# Tuning a minibinder against a DUF309 domain-containing protein

The surface covered by this binder was a mostly helical patch on a DUF309 domain-containing protein from Chloroflexota. It presented valine, alanine, isoleucine and methionine side chains, along with polar serine, histidine, asparagine and lysine. All structures and binding outcomes here were computed, and none came from an experiment.

Target sequence, possibly one domain of the full protein: MNTGLNSTNSEPREIVPGLTQEWLHEGQVEFFKLTDATRESVDAWIDTALETLAQWPANRPYYGLVQMTLSVAHVIIANGFARQRIEELAKAFPAIEGYQAILLPRMVMKNVSGFVEQLFEGSNRPPQLFYDMDYLFAWLDQEL

Starting binder, 64 residues: MEELIRLVKKGDMKGILKWFDKEFEKLFKKQEEAEERGEEPSEELKNEVESAKNLLIAIDKLLN

Predicted starting complex, target first:
């Protein structure tokens, strides 16, 4: 992956089953789709994001997006192994500012929003929670 | 409940998750309706949500 210069409409890349990566806004936004929350897919998501941050220019905001097409039940059982990894991402590379956008179904969001805000407390990449893809992309257009 | 027991005996985690998602949908809809009326969800409803979460976690630990 490069420092954020990609062609418009770059193709999604499957990292592992249940996780794809795509670059939006000419490489300014790292967009993950998580369709299965296994230990493998969560680890791959976090590890890939950490690799991106390790190479990210310190003076450039990082916009990390994750779309979780997971159900409430799925999120509940995944929480036990995912929590520490997400917290690690939230606290990594504190000199890099930005946002962690998270797209979740409304019912999942109502169940986890306070928990997500707690995990990112004090982070230089605070969470932005969305339940509608159009609102997320409208927000991105305003930011960038 | 009988459907959930059948799914657990089969070890059908995907079916179990679907069953619980239907339960959570019902429970969270009741919470939304109370909030739309400007009311706090009842203590009984809060306990139902927590019990459903705990049961799912226990089933997951049992089967995995």
């Amino acid at each position: 992956m490069n420092t954020g210069l990609n062609s418009t409409n770059s193709e999604p890349r499957e990292i592992v089953p249940g996780l794809t990566q795509e670059w939006l806004h000419e490489g300014q936004v790292e967009f993950f789709k998580l369709t299965d929350a296994t230990r493998e897919s969560v680890d791959a998501w976090i590890d890939t994001a950490l690799e991106t941050l390790a190479q990210w220019p310190a003076n450039r905001p990082y916009y990390g997006l994750v779309q979780m097409t997971l159900s409430v039940a799925h999120v509940i059982i995944a929480n036990g192994f995912a929590r520490q990894r997400i917290e690690e991402l939230a606290k990594a590379f504190p000199a890099i500012e930005g946002y962690q956008a998270i797209l979740l179904p409304r019912m999942v969001m109502k169940n986890v929003s306070g928990f997500v805000e707690q995990l990112f407390e004090g982070s230089n990449r605070p969470p932005q929670l969305f339940y509608d893809m159009d609102y997320l992309f409208a927000w991105l257009d305003q930011e960038l | 409940m009988e459907e959930l027991i059948r799914l657990v005996k089969k070890g059908d985690m995907k079916g179990i998750l679907k069953w619980f998602d239907k339960e959570f949908e019902k429970l969270f809809k009741k919470q939304e309706e109370a909030e739309e009326r400007g009311e706090e969800p009842s203590e009984e409803l809060k306990n139902e949500v927590e019990s459903a979460k705990n049961l799912l976690i226990a089933i997951d630990k049992l089967l995995n």

The binder met the target with its second and third helices. Each variant made one swap in the best design so far and was compared with that design.

## 1. L56F

Binder Leu56, on helix 3, rested against the target's Ala73, Ile76 and Ile77. With phenylalanine there, the variant was predicted to bind much more weakly. No reliable pose emerged, so there were no new contacts to inspect. A rigid ring may have been harder to fit here than leucine.

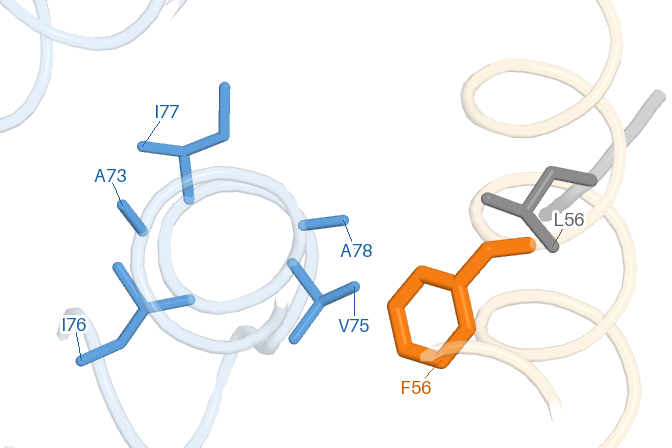
L56F beside target Ala73, Val75, Ile76, Ile77 and Ala78, with the old side chain gray, the new one orange and target residues blue. Each close-up shows one of several predicted models, with close polar atoms joined by dashes; some don't hold up in repeat predictions, and the text doesn't count them.

## 2. F20Q

Phe20, on binder helix 2, only grazed the target's Ala73. Swapping it for glutamine made the modelled interaction far weaker and left the docking uncertain. So little target contact could hardly explain that. My guess was that the ring supported the binder's own hydrophobic core.

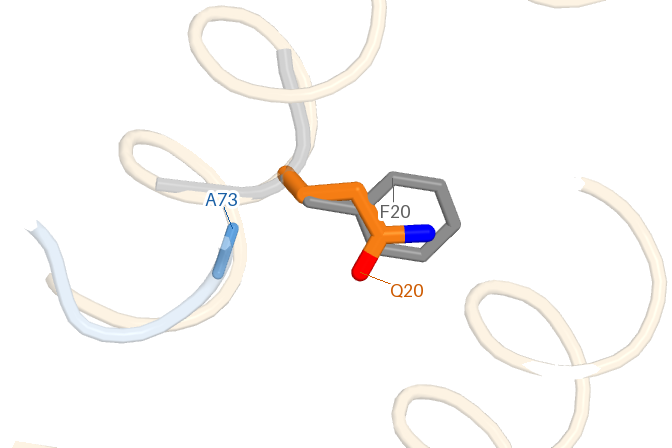
F20Q near target Ala73, with the variant laid onto the earlier design's pose.

## 3. F20T

Threonine was next to replace Phe20 and its glancing contact with target Ala73. This variant scored far below the starting design.

The pose shifted. Binder Thr20 and Met13 reached target Ile77, while Gln31 hydrogen-bonded to target Asn111 and Glu35 leaned on target Lys110. However, binder Leu17 left Ala73, and Asp21 lost its hydrogen bonds to the target backbone at Val72 and Ala73. The large ring had probably helped hold helix 2 in position.

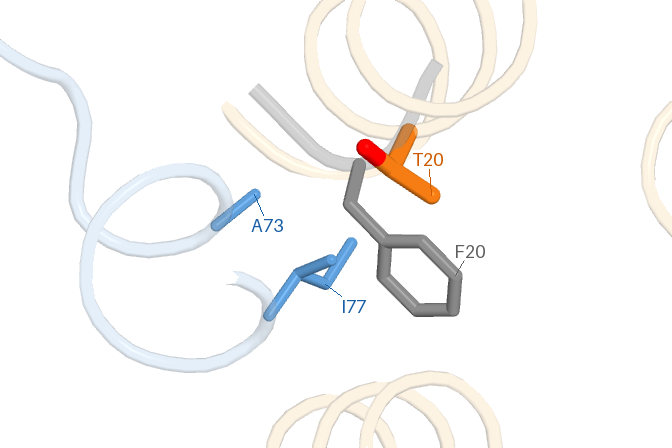
F20T with target Ala73 and Ile77, the old binder laid onto the new pose.

## 4. F24Q

Binder Phe24, on helix 2, covered the target's Val72, Ala73 and Ile76. The glutamine variant was expected to be a much weaker binder, and it could not be placed with confidence. A polar amide was probably a poor substitute for a broad nonpolar face over these side chains.

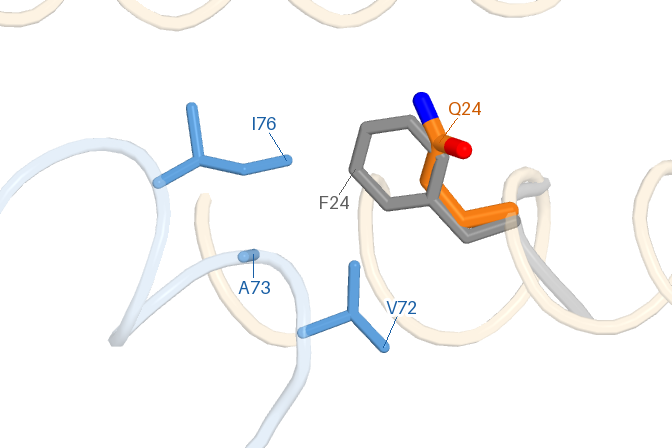
F24Q by target Val72, Ala73 and Ile76, with the variant laid onto the earlier pose.

## 5. D21E

Binder Asp21, on helix 2, hydrogen-bonded to target Ser71 and the backbone of Val72 and Ala73. Lengthening it to glutamate sharply weakened the modelled interaction, and no dependable pose remained. The charge was unchanged, so reach was the likely problem: hydrogen bonds need precise geometry, and an extra methylene moves the carboxylate.

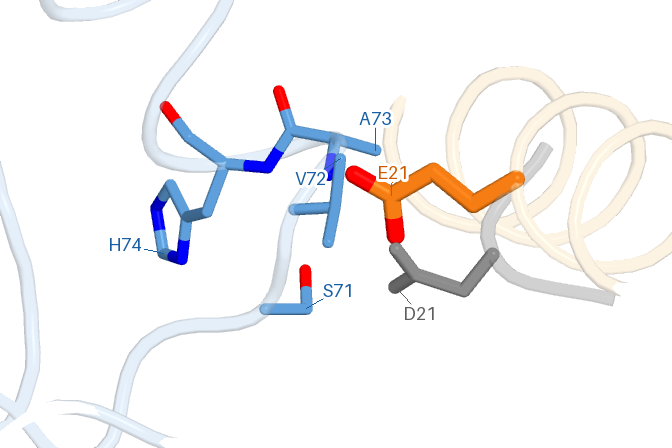
D21E near target Ser71, Val72, Ala73 and His74, with the variant laid onto the earlier pose.

## 6. F28M

Further along helix 2, binder Phe28 lay against the target's Val72, Met107 and Asn111. The methionine variant scored below the starting design. It docked differently, with Met28 touching target Pro105, Arg106 and Met107. A flexible, unbranched chain may have defined the original fit less well.

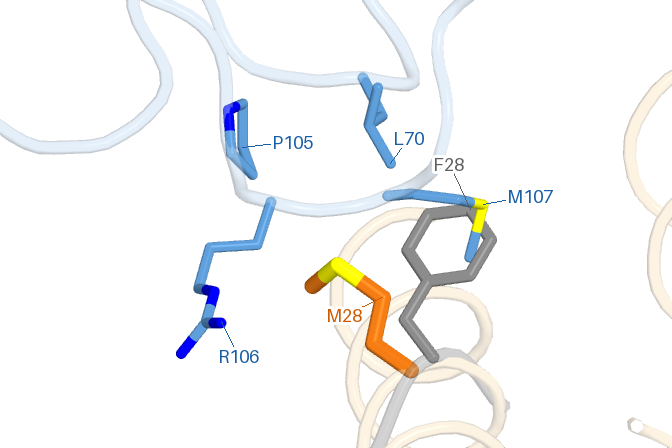
F28M with target Leu70, Pro105, Arg106 and Met107, the old binder laid onto the new pose.

## 7. K53R

Lys53, on binder helix 3, lay along target Ile76 and hydrogen-bonded to Asn111. With arginine in its place, the binder was predicted to bind far more weakly. Its position on the target became uncertain. Arginine kept the positive charge, but its wider, flat head may not have fitted where lysine's amine did.

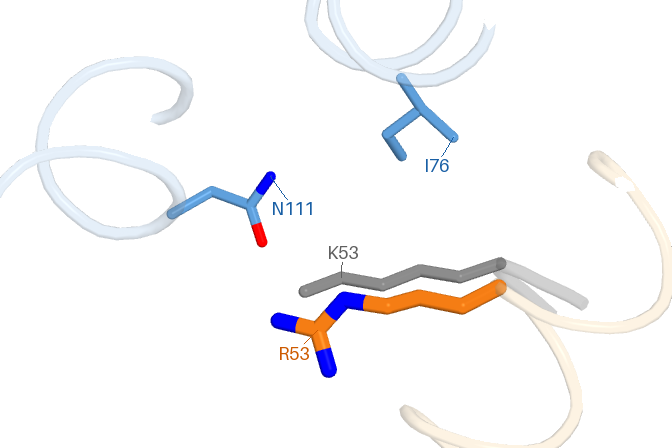
K53R beside target Ile76 and Asn111, with the variant laid onto the earlier pose.

## 8. L62K

Leu62, near the end of binder helix 3, had no lasting contact with the target. The lysine variant scored above the starting design and became the best design so far. Lys62 made no consistent contact either, so the interface did not explain the gain. A charged residue may simply have suited that part of the binder.

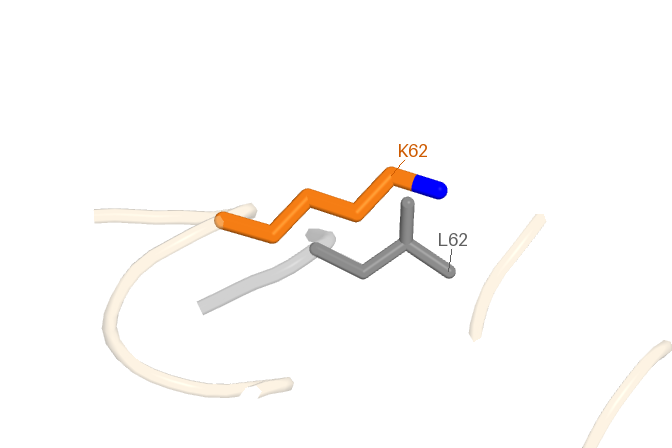
L62K, with no target residue close enough to be drawn.

## 9. F28I

With Lys62 carried forward, isoleucine replaced binder Phe28, which had touched target Val72, Met107 and Asn111. The modelled interaction got weaker. Ile28 contacted only target Val108, suggesting that it did not reproduce the ring's packing in this design.

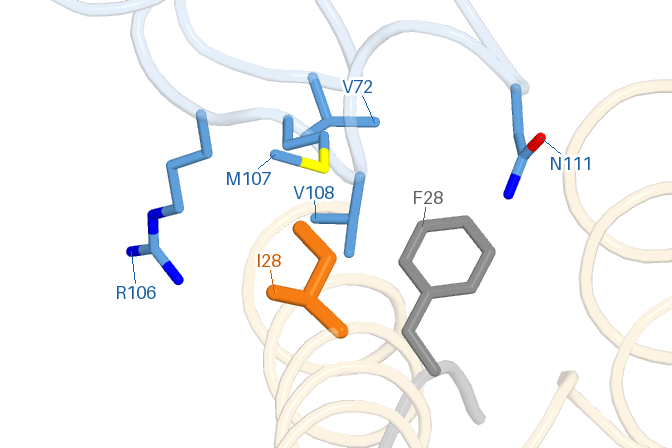
F28I among target Val72, Arg106, Met107, Val108 and Asn111.

## 10. F24I

This swap put isoleucine at binder Phe24, the ring over target Val72, Ala73 and Ile76. The variant scored far below the best design so far and gave no trustworthy pose. Since both glutamine and nonpolar isoleucine had fared badly, the position probably needed the ring's size and flat shape as well as its hydrophobicity.

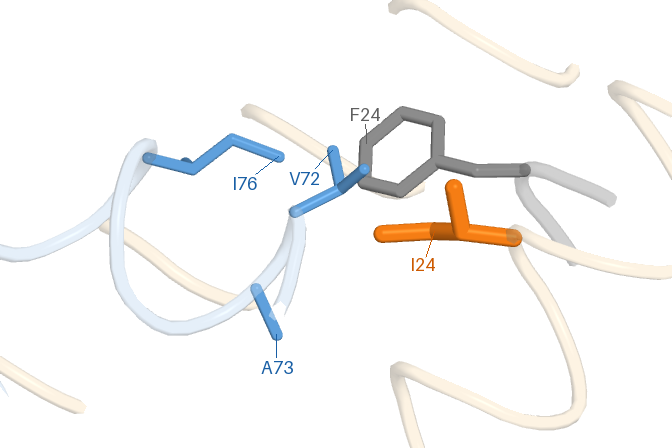
F24I beside target Val72, Ala73 and Ile76.

## 11. F20V

Valine took the place of binder Phe20, which had just brushed target Ala73. The result was expected to be a far weaker binder, with no convincing docking arrangement. Glutamine, threonine and valine are all smaller than phenylalanine, which fitted the idea that its bulk supported the binder's fold.

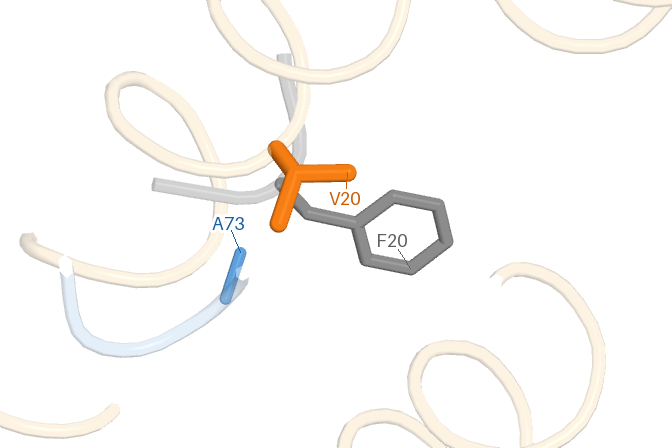
F20V near target Ala73, with the variant laid onto the earlier pose.

## 12. D60L

Binder Asp60, on helix 3, sat against target Ile77. The leucine variant was predicted to bind more tightly, and it became the best design so far.

Leu60 touched both Ile76 and Ile77. Replacing a carboxylate, which is costly to shield from water, with a nonpolar side chain plausibly suited these isoleucines. Elsewhere, binder Met13 reached target Ile77, Glu32 met target Met107, and Glu35 formed a salt bridge with target Arg106. The gain came even though binder Asp21 lost its bonds to the target backbone and Phe24 lost contact with Ile76.

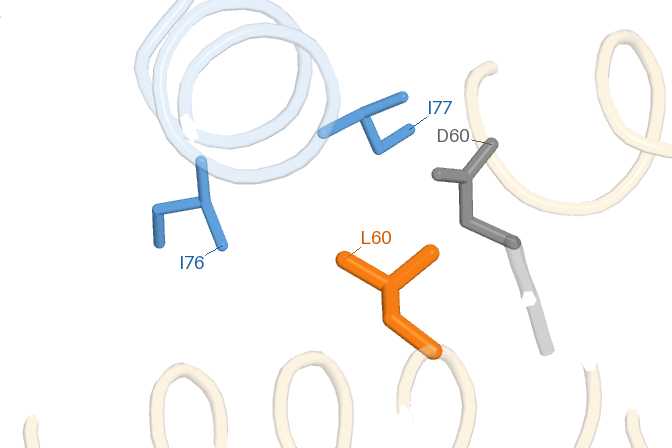
D60L against target Ile76 and Ile77.

## 13. F28L

In the design carrying Lys62 and Leu60, leucine replaced binder Phe28 and its contacts with target Val72, Met107 and Asn111. The modelled interaction got stronger, making this the best design so far.

Leu28 kept Val72 and Met107. Binder Gln31 now hydrogen-bonded to Asn111, and Glu35 settled against target Met107 and Lys110. Leucine may have preserved the useful packing while leaving its neighbors more room. Smaller size alone was not the explanation, given the methionine and isoleucine results, though those came from earlier designs.

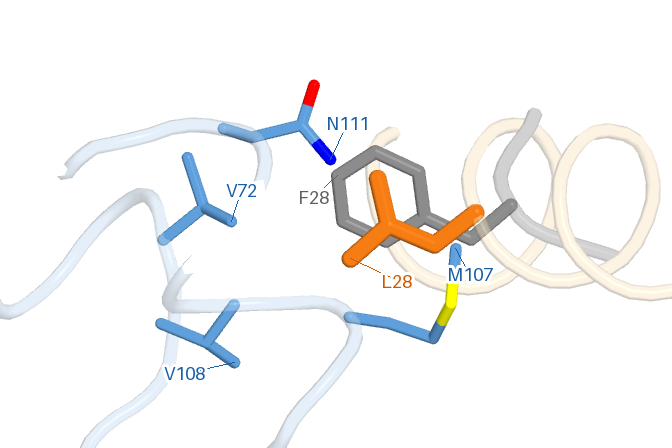
F28L among target Val72, Met107, Val108 and Asn111.

## 14. L56F

Phenylalanine was tried again at binder Leu56, which still touched target Ala73, Ile76 and Ile77. It scored below the best design so far.

This time there was a pose to read. Phe56 kept leucine's partners, and binder Leu28 gained target Val108. However, binder Met13 came off Ile77, Leu60 came off Ile76, and Glu35 no longer rested against target Lys110. The ring seemed to disturb the surrounding fit, consistent with its earlier result.

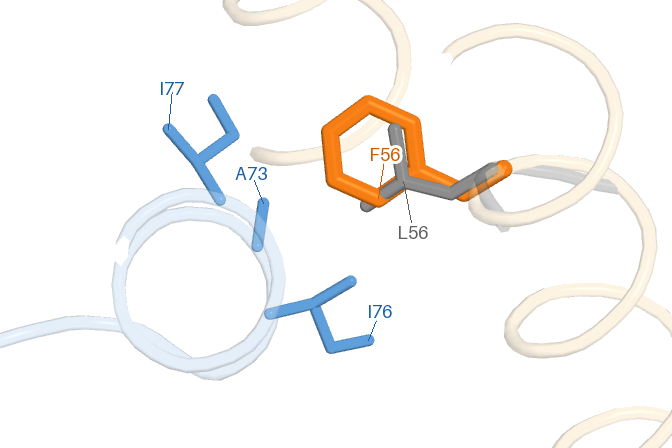
L56F against target Ala73, Ile76 and Ile77.

## 15. L28I

Binder Leu28, lying on target Val72 and Met107, became its isomer isoleucine. The variant scored about level with the best design so far, so leucine stayed.

Ile28 held only Met107. Binder Glu32 lost a salt bridge to target Arg106, and Glu35 lost its packing against Lys110, with no evident cost. Isoleucine had trailed phenylalanine earlier, yet now matched the leucine that beat it. The preference here apparently depended on the rest of the binder, which had since gained Leu60.

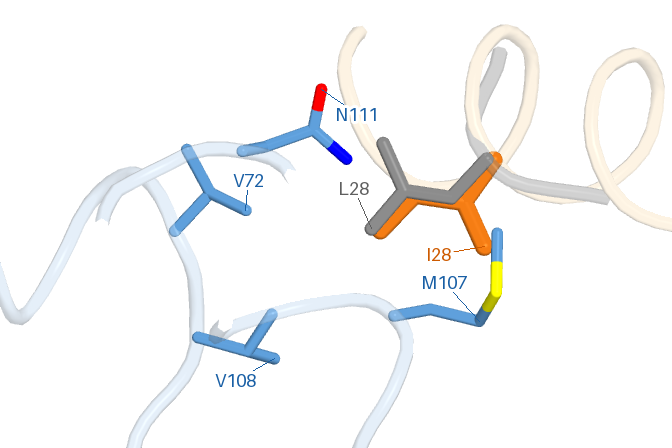
L28I among target Val72, Met107, Val108 and Asn111.

## 16. L17I

Leu17, on binder helix 2, spanned the target's Ala73, His74 and Ile77. With isoleucine, the binder was predicted to bind more weakly. Ile17 retained only Ile77, and binder Glu35 stopped leaning on target Lys110. Branching closer to the backbone probably cost it the reach to Ala73 and His74.

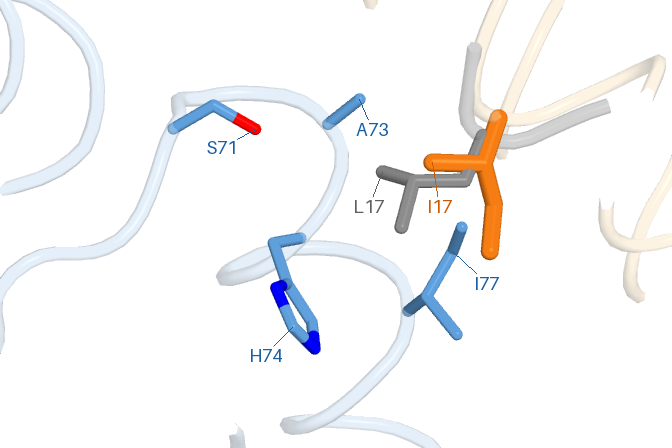
L17I near target Ser71, Ala73, His74 and Ile77.

## 17. L60Y

Binder Leu60, nestled against target Ile76 and Ile77, was swapped for tyrosine. The modelled interaction became much weaker. The binder adopted a different pose, with Tyr60 on target Ala37 and Val75. A large ring with a polar tip probably could not fit the spot that leucine had occupied.

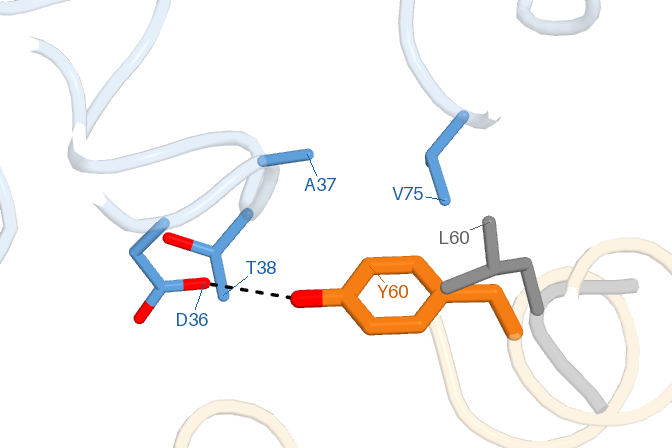
L60Y with target Asp36, Ala37, Thr38 and Val75, the old binder laid onto the new pose.

## 18. L17F

Here phenylalanine replaced binder Leu17 over target Ala73, His74 and Ile77. This variant was expected to be a weaker binder than the best design so far. Phe17 kept the same partners and binder Leu28 picked up target Val108, but binder Met13 lost Ile77. The ring may have crowded Met13, which sat one helical turn away.

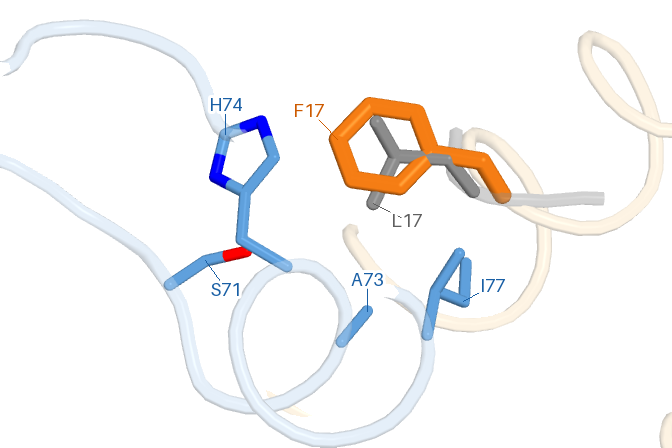
L17F near target Ser71, Ala73, His74 and Ile77.

## What this target wants from a binder

The best design overall was variant 13, which combined L62K, D60L and F28L. It scored far above the starting design and had a confidently predicted interface.

Final sequence: MEELIRLVKKGDMKGILKWFDKEFEKLLKKQEEAEERGEEPSEELKNEVESAKNLLIAILKKLN

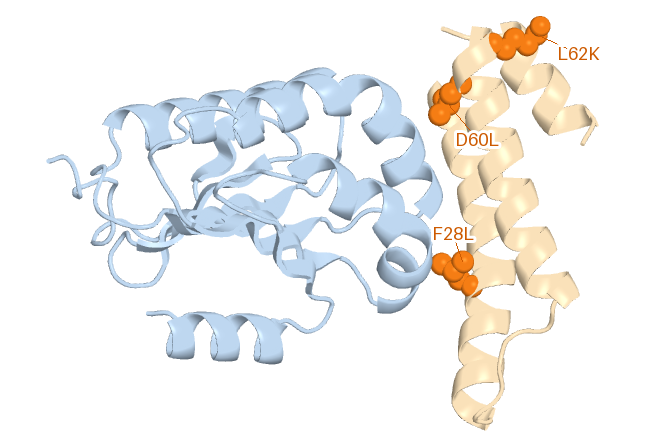
The whole final complex, with the target pale blue, the binder pale orange and side chains that differ from the start as orange spheres.

The predictions favored closely fitted nonpolar cover for the target's Val72, Ala73, Ile76, Ile77 and Met107. On the binder, that meant leucine at 17, 56 and 60, phenylalanine at 24, and leucine at 28, where isoleucine did about as well in the final background. Binder Met13 added contact with target Ile77, and Ile57 with target Phe115. Phe20 was worth keeping despite its minimal target contact, and lysine was preferred to leucine at 62, away from the interface.

Around that patch, the predictions favored polar side chains of the right length: binder Asp21 for target Ser71, and binder Lys53 for the backbone of target Asn111. Binder Gln31 also hydrogen-bonded to Asn111, Glu32 paired with target Arg106, and Glu35 with Arg106 and Lys110, although these binder positions were never varied.

The swaps to avoid, by these predictions, were aromatic rings at binder positions 17, 56 and 60, isoleucine at 17, methionine at 28, and smaller replacements for Phe20 or Phe24. Keeping the charge was no safeguard either, since both D21E and K53R made the modelled interaction far weaker.